Side-chain swaps in a minibinder for a WXG100 family protein

The starting design is a 70-residue minibinder whose two helices, joined by a loop, lie along a largely helical target. That target is a WXG100 family type VII secretion target from Clostridiaceae, possibly a single domain of it. All structures and binding effects described here come from computer prediction, not from experiment.

Target: MASKTSVECIGSITKLSTEEMTEAVKELRDNVKEFQNCRNKIESITSELLSTWIGNARNSYEIEYNLLKRNLKDIEDDLYDLYDGIVESIAAYMETDEKIAKNIEGNS

Starting design: MDPERMFDRIFRRGVKRGKDFEKRAAKLLAKIPDDLTPEQREEFLEEWTEIMEPLFGFLRGAFRLLFDEQ

A model of the two together, with the target as the first chain:
Amino acid sequence: MASKTSVECIGSITKLSTEEMTEAVKELRDNVKEFQNCRNKIESITSELLSTWIGNARNSYEIEYNLLKRNLKDIEDDLYDLYDGIVESIAAYMETDEKIAKNIEGNS
Amino acid sequence: MDPERMFDRIFRRGVKRGKDFEKRAAKLLAKIPDDLTPEQREEFLEEWTEIMEPLFGFLRGAFRLLFDEQ
């Protein structure tokens, strides 16, 4: 009952300073972009394989790949939802002024 | 409504889907049959591995920030 991994992570997020939360959000954003890049690369090599595939199992492989592709898109959407949720929580905790919100976004 | 409960739900869903992805990826590789040429198979597996290693590292990194894995 004590420390579940997910409970400890949430506790860590809600204890962070503004500066620490800003860095965590930037890292998450960068990681989500890298996830998207990897998903695109997998699609590229799979499309190449299927275009040159000569064999009876091609259609079965393609069906399984389409399931994987949807799974990857769902994960990507979850990560964006997580990012958006963290940004909203930061704003709520700080009784937002424009300066604090801009520091989260504006280090770009 | 406690934000900690909401984030816990989001994080558990993401971890579950990441584990499902690992299982699906292994299932997909097991379906690569011998009717590909050895060169086609080797080239694809090399490229797949180059993409998958950082992808799994990324998933652990993203959830490590939020989960503090023990």
């Amino acid at each position: 009952m004590a420390s579940k991994t997910s409970v400890e992570c949430i506790g860590s997020i809600t204890k962070l300073s503004t500066e620490e939360m800003t860095e965590a959000v930037k890292e998450l954003r960068d990681n989500v972009k890298e996830f998207q890049n990897c998903r695109n690369k997998i699609e590229s090599i799979t499309s190449e394989l299927l275009s040159t595939w000569i064999g009876n199992a091609r259609n079965s492989y393609e069906i399984e790949y389409n399931l994987l592709k949807r799974n990857l898109k769902d994960i990507e959407d979850d990560l964006y939802d997580l990012y958006d949720g963290i940004v909203e929580s930061i704003a709520a905790y700080m009784e937002t002024d424009e300066k604090i919100a801009k520091n989260i976004e504006g280090n770009s | 409504m406690d934000p900690e409960r909401m984030f816990d739900r989001i994080f558990r869903r993401g971890v579950k889907r990441g584990k499902d992805f690992e299982k699906r990826a292994a299932k997909l590789l097991a379906k690569i049959p011998d009717d590909l040429t050895p060169e086609q198979r080797e080239e694809f597996l090399e490229e797949w591995t180059e993409i998958m290693e950082p992808l799994f590292g990324f998933l652990r990194g993203a959830f490590r920030l939020l989960f503090d894995e023990q």

The binder's first helix runs past target Leu82, Ile75, Leu68 and Tyr61, with salt bridges to target Asp78 and Glu64. Its loop rests by target Trp53, and its second helix covers target Ile45, Ile42 and Phe35. Each mutant carries swaps in the binder and is compared with the parent sequence, the best design up to that point.

The first mutant combines E4Y, P33V and E47W. Binder Glu4 grazes target Ile10 and Thr14, Pro33 rests on target Trp53 and Ala57, and Glu47 meets target Ile45. Predicted binding is greatly reduced. No reliable pose emerges, so contacts cannot explain the loss.

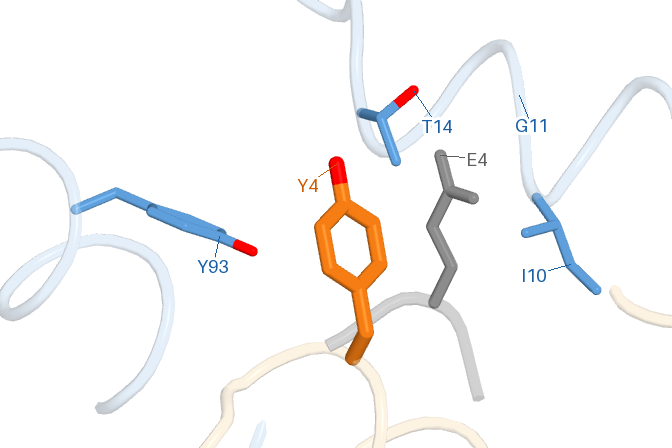
E4Y near target Ile10 and Thr14, with the old side chain gray, the new one orange and target residues blue. Dashes in these pictures mark polar contacts in a single prediction; the description keeps to bonds found in a majority of the models.

K31L, I32R and I51Y come next. Binder Lys31 hydrogen-bonds to target Ser60, Ile32 touches target Tyr61, and Ile51 sits among target Cys38, Lys41, Ile42 and Ile45. The mutant is predicted to bind far more weakly, and its placement is uncertain. Leucine cannot make the lysine's side-chain hydrogen bond, which may contribute.

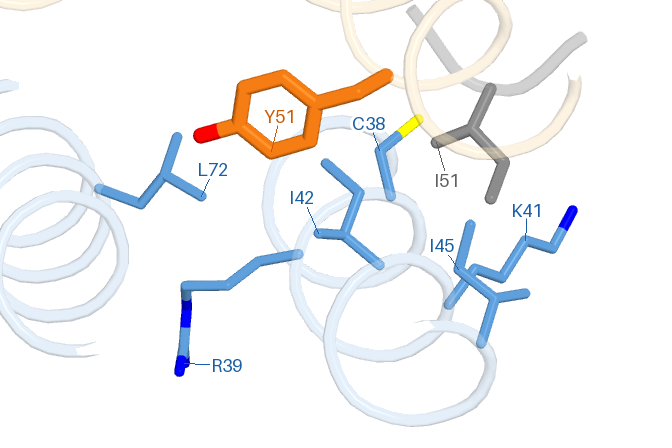
I51Y, laid onto the parent's pose, beside target Cys38, Lys41, Ile42 and Ile45.

Another mutant pairs I51A with P3L, at a site without steady contact, and F63N, which replaces a ring lying on target Leu79. Predicted binding is reduced. No dependable pose results, but removing nonpolar surface at binder positions 51 and 63 is a plausible cause.

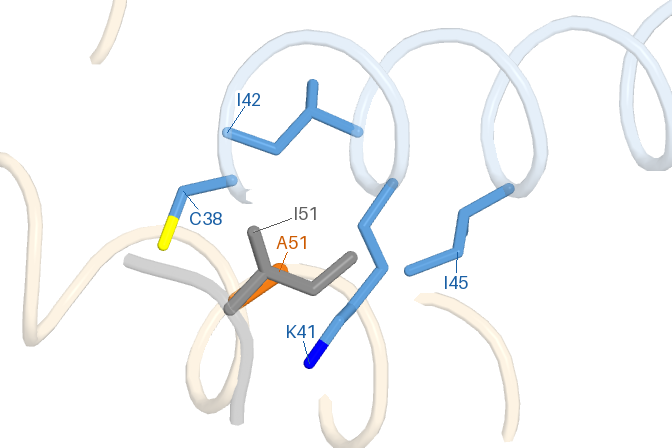
I51A with target Cys38, Lys41, Ile42 and Ile45.

E4L, F21L and G57A alter the lightly touching binder Glu4, Phe21 on target Leu68, Leu72 and Ile75, and Gly57, which has no steady partner. Together they are predicted to stabilize the complex, and this mutant becomes the parent sequence. Binder Leu4 now packs against target Ile10, while Leu21 covers the same leucines and isoleucine as before. Ala57 makes no steady contact but may firm up its helix, as alanine often does in place of glycine.

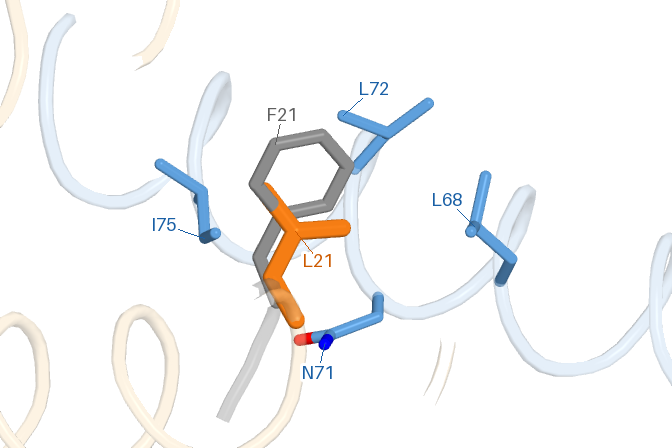
F21L among target Leu68, Asn71, Leu72 and Ile75.

In D20A, A25Q and L36Q, binder Asp20 and Ala25 only brush target Asn71 and Leu68, respectively, while Leu36 leans on target Leu49 and Trp53. The result is a large predicted loss. With no trustworthy pose, a poor match between polar glutamines and nonpolar neighbors is only a guess.

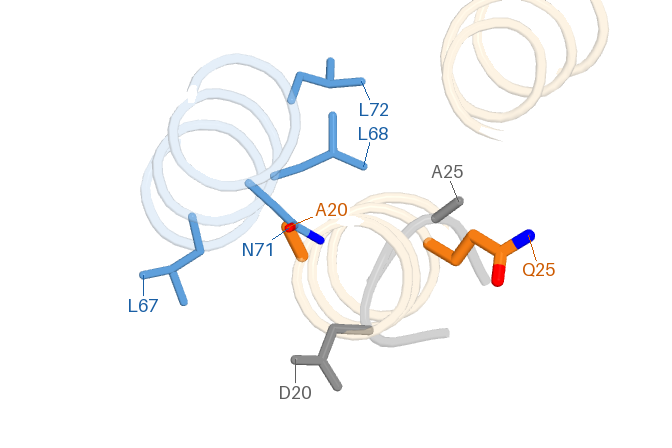
A25Q and D20A, laid onto the parent's pose, near target Leu67, Leu68, Asn71 and Leu72.

K31A, L36M and I51M revisit the binder residues facing target Ser60, Trp53 and Cys38, respectively. They are predicted to destabilize the complex severely. Each of those contacts disappears and the binder shifts, suggesting that even flexible, nonpolar methionine may not reproduce the fit of a branched side chain.

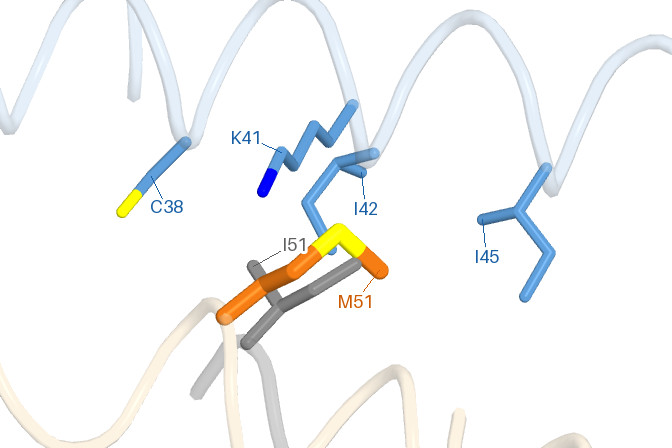
I51M beside target Cys38, Lys41, Ile42 and Ile45.

Q40N, I51V and R64H change binder Gln40, now just grazing target Thr52, Ile51 in its site by target Ile42, and Arg64, which lacks steady contact. This mutant is predicted to bind more weakly. Binder Asn40 has no steady partner, and His64 only skims target Cys9. The shorter Val51 no longer reaches target Ile45, which may account for part of the loss.

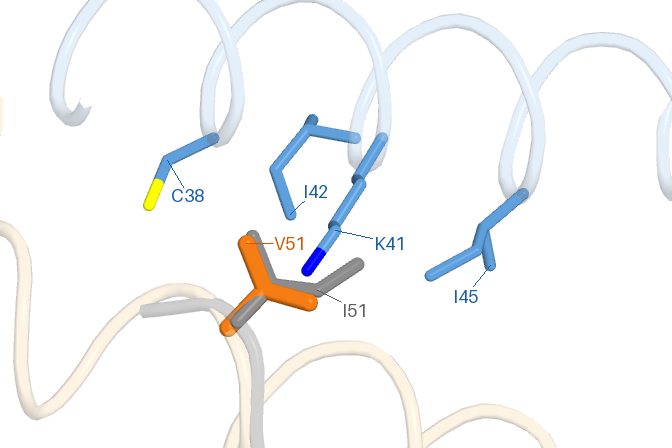
I51V with target Cys38, Lys41, Ile42 and Ile45.

R12K, K31I, I32S and L36R replace binder Arg12, which brushes target Met1 and Ser3, and the residues against target Ser60, Tyr61 and Trp53. Predicted binding falls sharply, and no convincing pose remains. Trading nonpolar loop residues for polar ones could loosen that end of the interface.

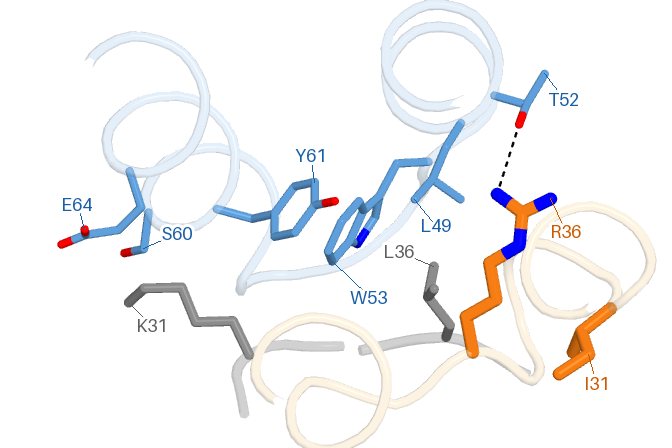
L36R and K31I near target Leu49, Trp53, Ser60 and Tyr61.

D20S accompanies L28I, F44L and F63L. Binder Asp20 skims target Asn71, Leu28 lies on target Tyr61, Glu64 and Tyr65, Phe44 on target Ile45 and Leu49, and Phe63 on target Leu79. The mutant is predicted to bind much more weakly. Most of the chemistry is conserved, and without a credible pose the cause stays unclear.

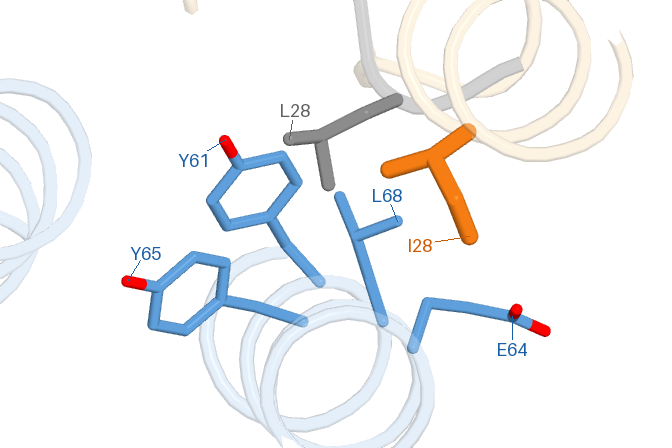
L28I beside target Tyr61, Glu64, Tyr65 and Leu68.

F44L returns with E47A, F58A and R64Y. Binder Phe44 and Glu47 both touch target Ile45, Phe58 lies on target Asn31, Val32, Phe35 and Leu79, and Arg64 has no steady partner. Predicted binding is greatly improved, making this the new parent sequence. The pose shifts: binder Tyr64 packs on target Leu16 and makes a backbone hydrogen bond with target Ser12, and binder Trp48 reaches target Leu72. Leu44 keeps target Ile45, while both new alanines touch only lightly. Smaller side chains may let the second helix reseat, though no single swap can be credited.

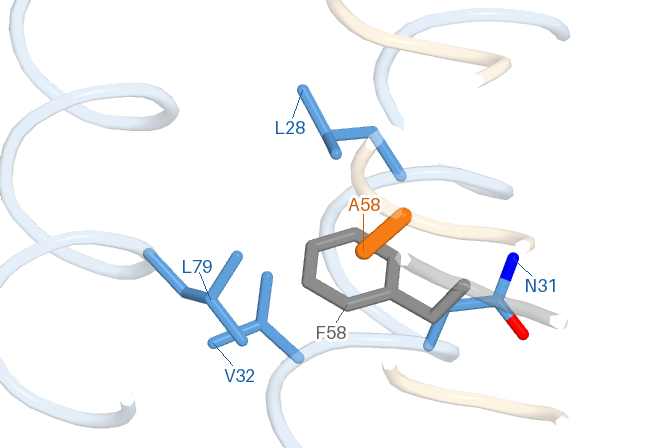
F58A, with the old binder laid onto the new pose, near target Leu28, Asn31, Val32 and Leu79.

R24W, K31Y, E43M and I51F are then combined. Binder Arg24 touches target Leu68, Lys31 bonds to target Ser60, Glu43 meets target Ile45, and Ile51 now lies on target Phe35, Cys38, Arg39 and Ile42. A large predicted loss follows. Binder Trp24 adds contacts with target Glu64 and Tyr65, and Phe51 with target Leu72, but Tyr31 lacks the hydrogen bond. The extra contacts evidently do not compensate for whatever is lost.

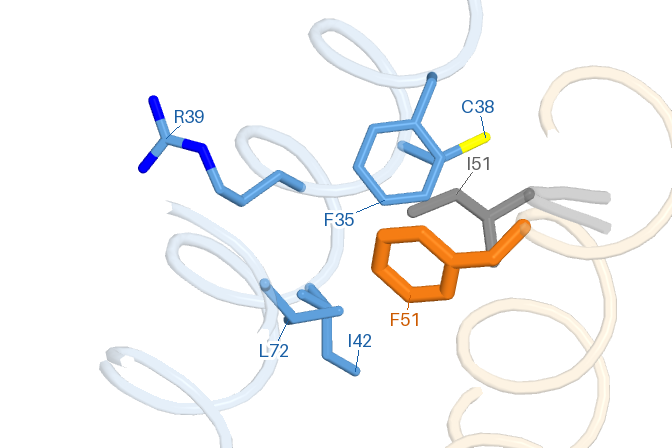
I51F among target Phe35, Cys38, Arg39, Ile42 and Leu72.

K31Y is also tested with W48K and L66H. Binder Trp48 nestles among target Ile42, Tyr65, Leu68 and Leu72, and Leu66 touches target Ile86 and pairs backbones with target Gly11. The set is predicted to destabilize the complex strongly. Binder Tyr31 trades the Ser60 bond for packing on target Tyr61, and neither Lys48 nor His66 holds a steady contact, probably because charged or polar groups suit these nonpolar sites poorly.

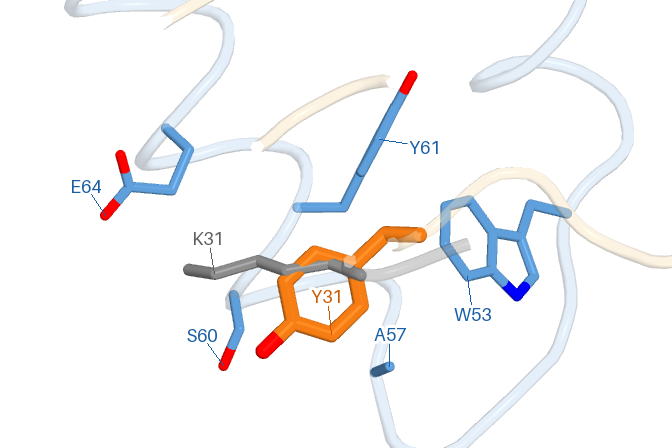
K31Y near target Trp53, Ser60, Tyr61 and Glu64.

P3V, I10V and A47S affect binder Pro3, which grazes target Cys9, Ile10 on target Asp78 and Leu82, and Ala47, which grazes target Ile42 and Ile45. Predicted binding is essentially unchanged, and the parent sequence stays. Binder Val10 keeps both partners, Val3 reaches target Gly85 and Ile86, and Ser47 meets target Ile42. Contacts lost elsewhere may offset these additions.

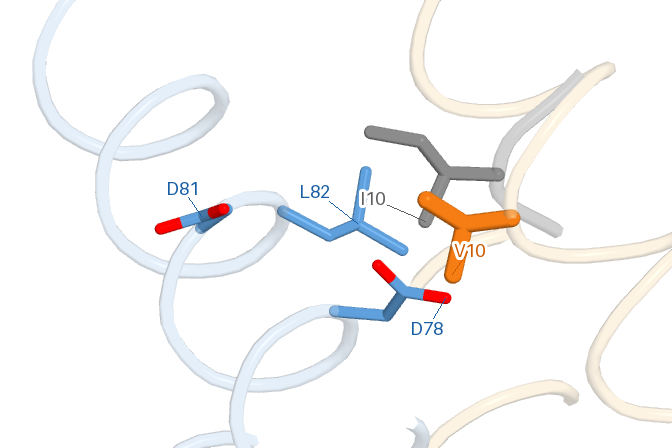
I10V beside target Asp78, Asp81 and Leu82.

L44K, A47V and L65P change the binder's Leu44 and Ala47, near target Ile45, and Leu65, on target Ile13, Ala24 and Ile86. Predicted binding is heavily reduced. The binder moves, its Lys44 turns to target Tyr61, and its Pro65 has no steady contact. Proline lacks a backbone NH and may distort the end of the helix.

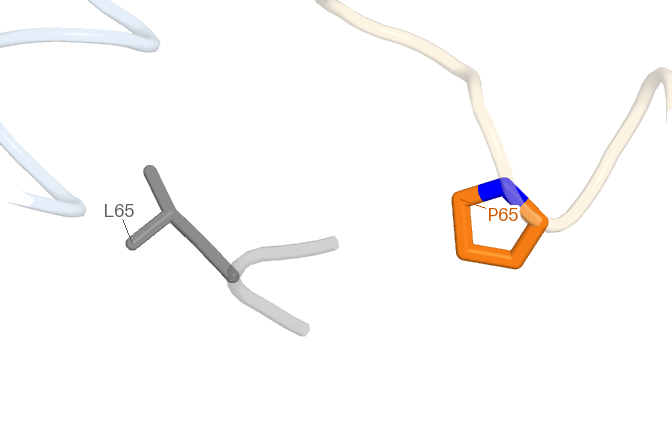
L65P, with the old binder laid onto the new pose and no target residue near enough to draw.

F7D and I10F come with A47G and F67Y. Binder Phe7 and Ile10 share target Leu82, Ala47 makes only light contact, and Phe67 has no steady partner. The mutant is predicted to bind more weakly. Binder Tyr67 gains a backbone hydrogen bond with target Ser12, but Asp7 leaves target Leu82 and Phe10 only grazes it. Uncovering that leucine is a likely cost.

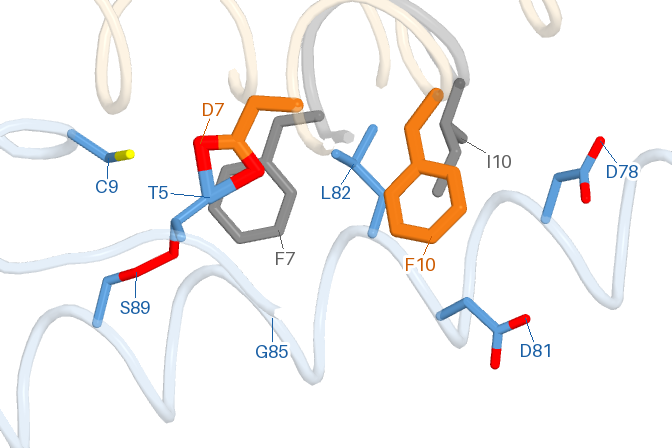
F7D and I10F near target Cys9, Asp81, Leu82 and Gly85.

In D8E, L28Y and P54A, binder Asp8 lacks steady contact, Leu28 spans target Tyr61, Glu64, Tyr65 and Leu68, and Pro54 sits on target Asn31, Glu34 and Phe35. The outcome is a predicted loss. Binder Tyr28 gives up target Tyr61 and Ala54 gives up target Asn31, suggesting a poorer fit at one or both sites.

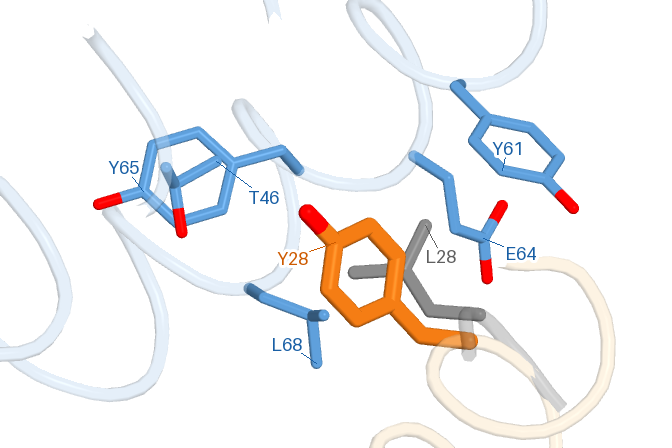
L28Y among target Tyr61, Glu64, Tyr65 and Leu68.

F7L, D35S and W48Y replace binder Phe7 on target Leu82 and Gly85, Asp35, which has no steady partner, and Trp48 by target Ile42 and Leu68. This mutant is predicted to bind more tightly and becomes the parent sequence. Binder Leu7 keeps both contacts, Ser35 adds none, and Tyr48 holds target Ile42 and Leu68 but releases Tyr65 and Leu72. Binder Phe11 gains target Leu82, so the smaller side chains may let their neighbors settle closer.

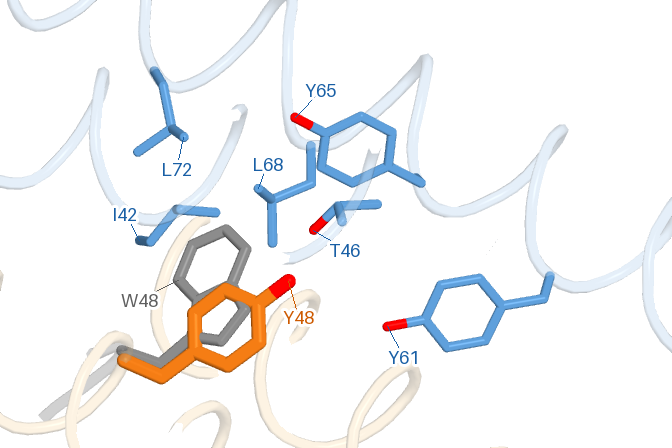
W48Y with target Ile42, Tyr65, Leu68 and Leu72.

I10Y, L21R and A62F alter binder Ile10 on target Asp78, Asp81 and Leu82, Leu21 on target Leu68, Leu72 and Ile75, and Ala62, which skims target Leu28, Leu82 and Ile86. Predicted binding drops steeply. Binder Phe62 packs widely, but Tyr10 retains only target Leu82, and Arg21 loses target Ile75. Placing a charge on this nonpolar patch is probably costly.

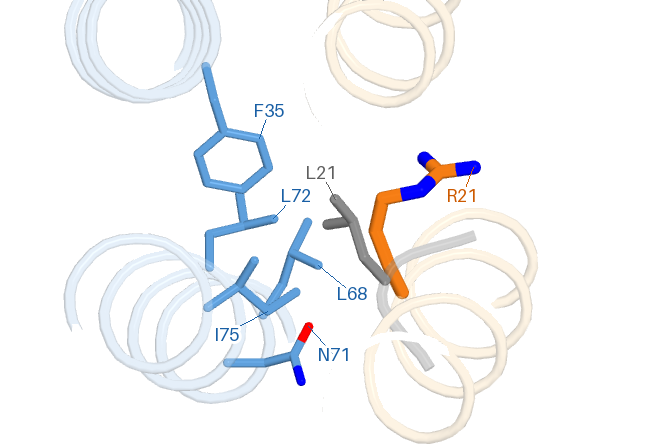
L21R near target Leu68, Asn71, Leu72 and Ile75.

The best design carries E4L, F7L, F21L, D35S, F44L, E47A, W48Y, G57A, F58A and R64Y. It is predicted to bind far more tightly than the start, with a confidently modelled interface.

Final design: MDPLRMLDRIFRRGVKRGKDLEKRAAKLLAKIPDSLTPEQREELLEAYTEIMEPLFAALRGAFYLLFDEQ

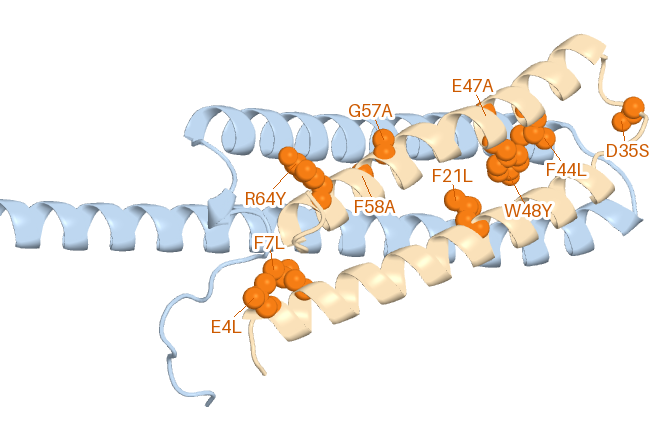
The whole final complex, with the target pale blue, the binder pale orange and side chains that differ from the start as orange spheres.

The predictions favor medium-sized aliphatic side chains along the binder's first helix: positions 7 and 10 on target Leu82, and leucines 21 and 28 along the strip from target Ile75 to Tyr61. Beside them, binder Arg13 and Arg17 pair with target Asp78, Arg24 with target Glu64, and Lys31 with target Ser60. On the second helix, they favor an aromatic at 48 and isoleucine at 51 around target Ile42, small residues at 47 and 58, and Tyr64, Leu65 and Leu66 against target Leu16, Ala24 and Ile86.

Every mutant that replaces binder Lys31, Leu36 or Ile51 is predicted to bind more weakly. The predictions also disfavor charges at binder positions 7, 21, 44 and 48, aromatic rings at 10, and proline at 65. Because swaps always come in groups, these preferences are inferences: F44L appears in both a large predicted loss and a large predicted gain.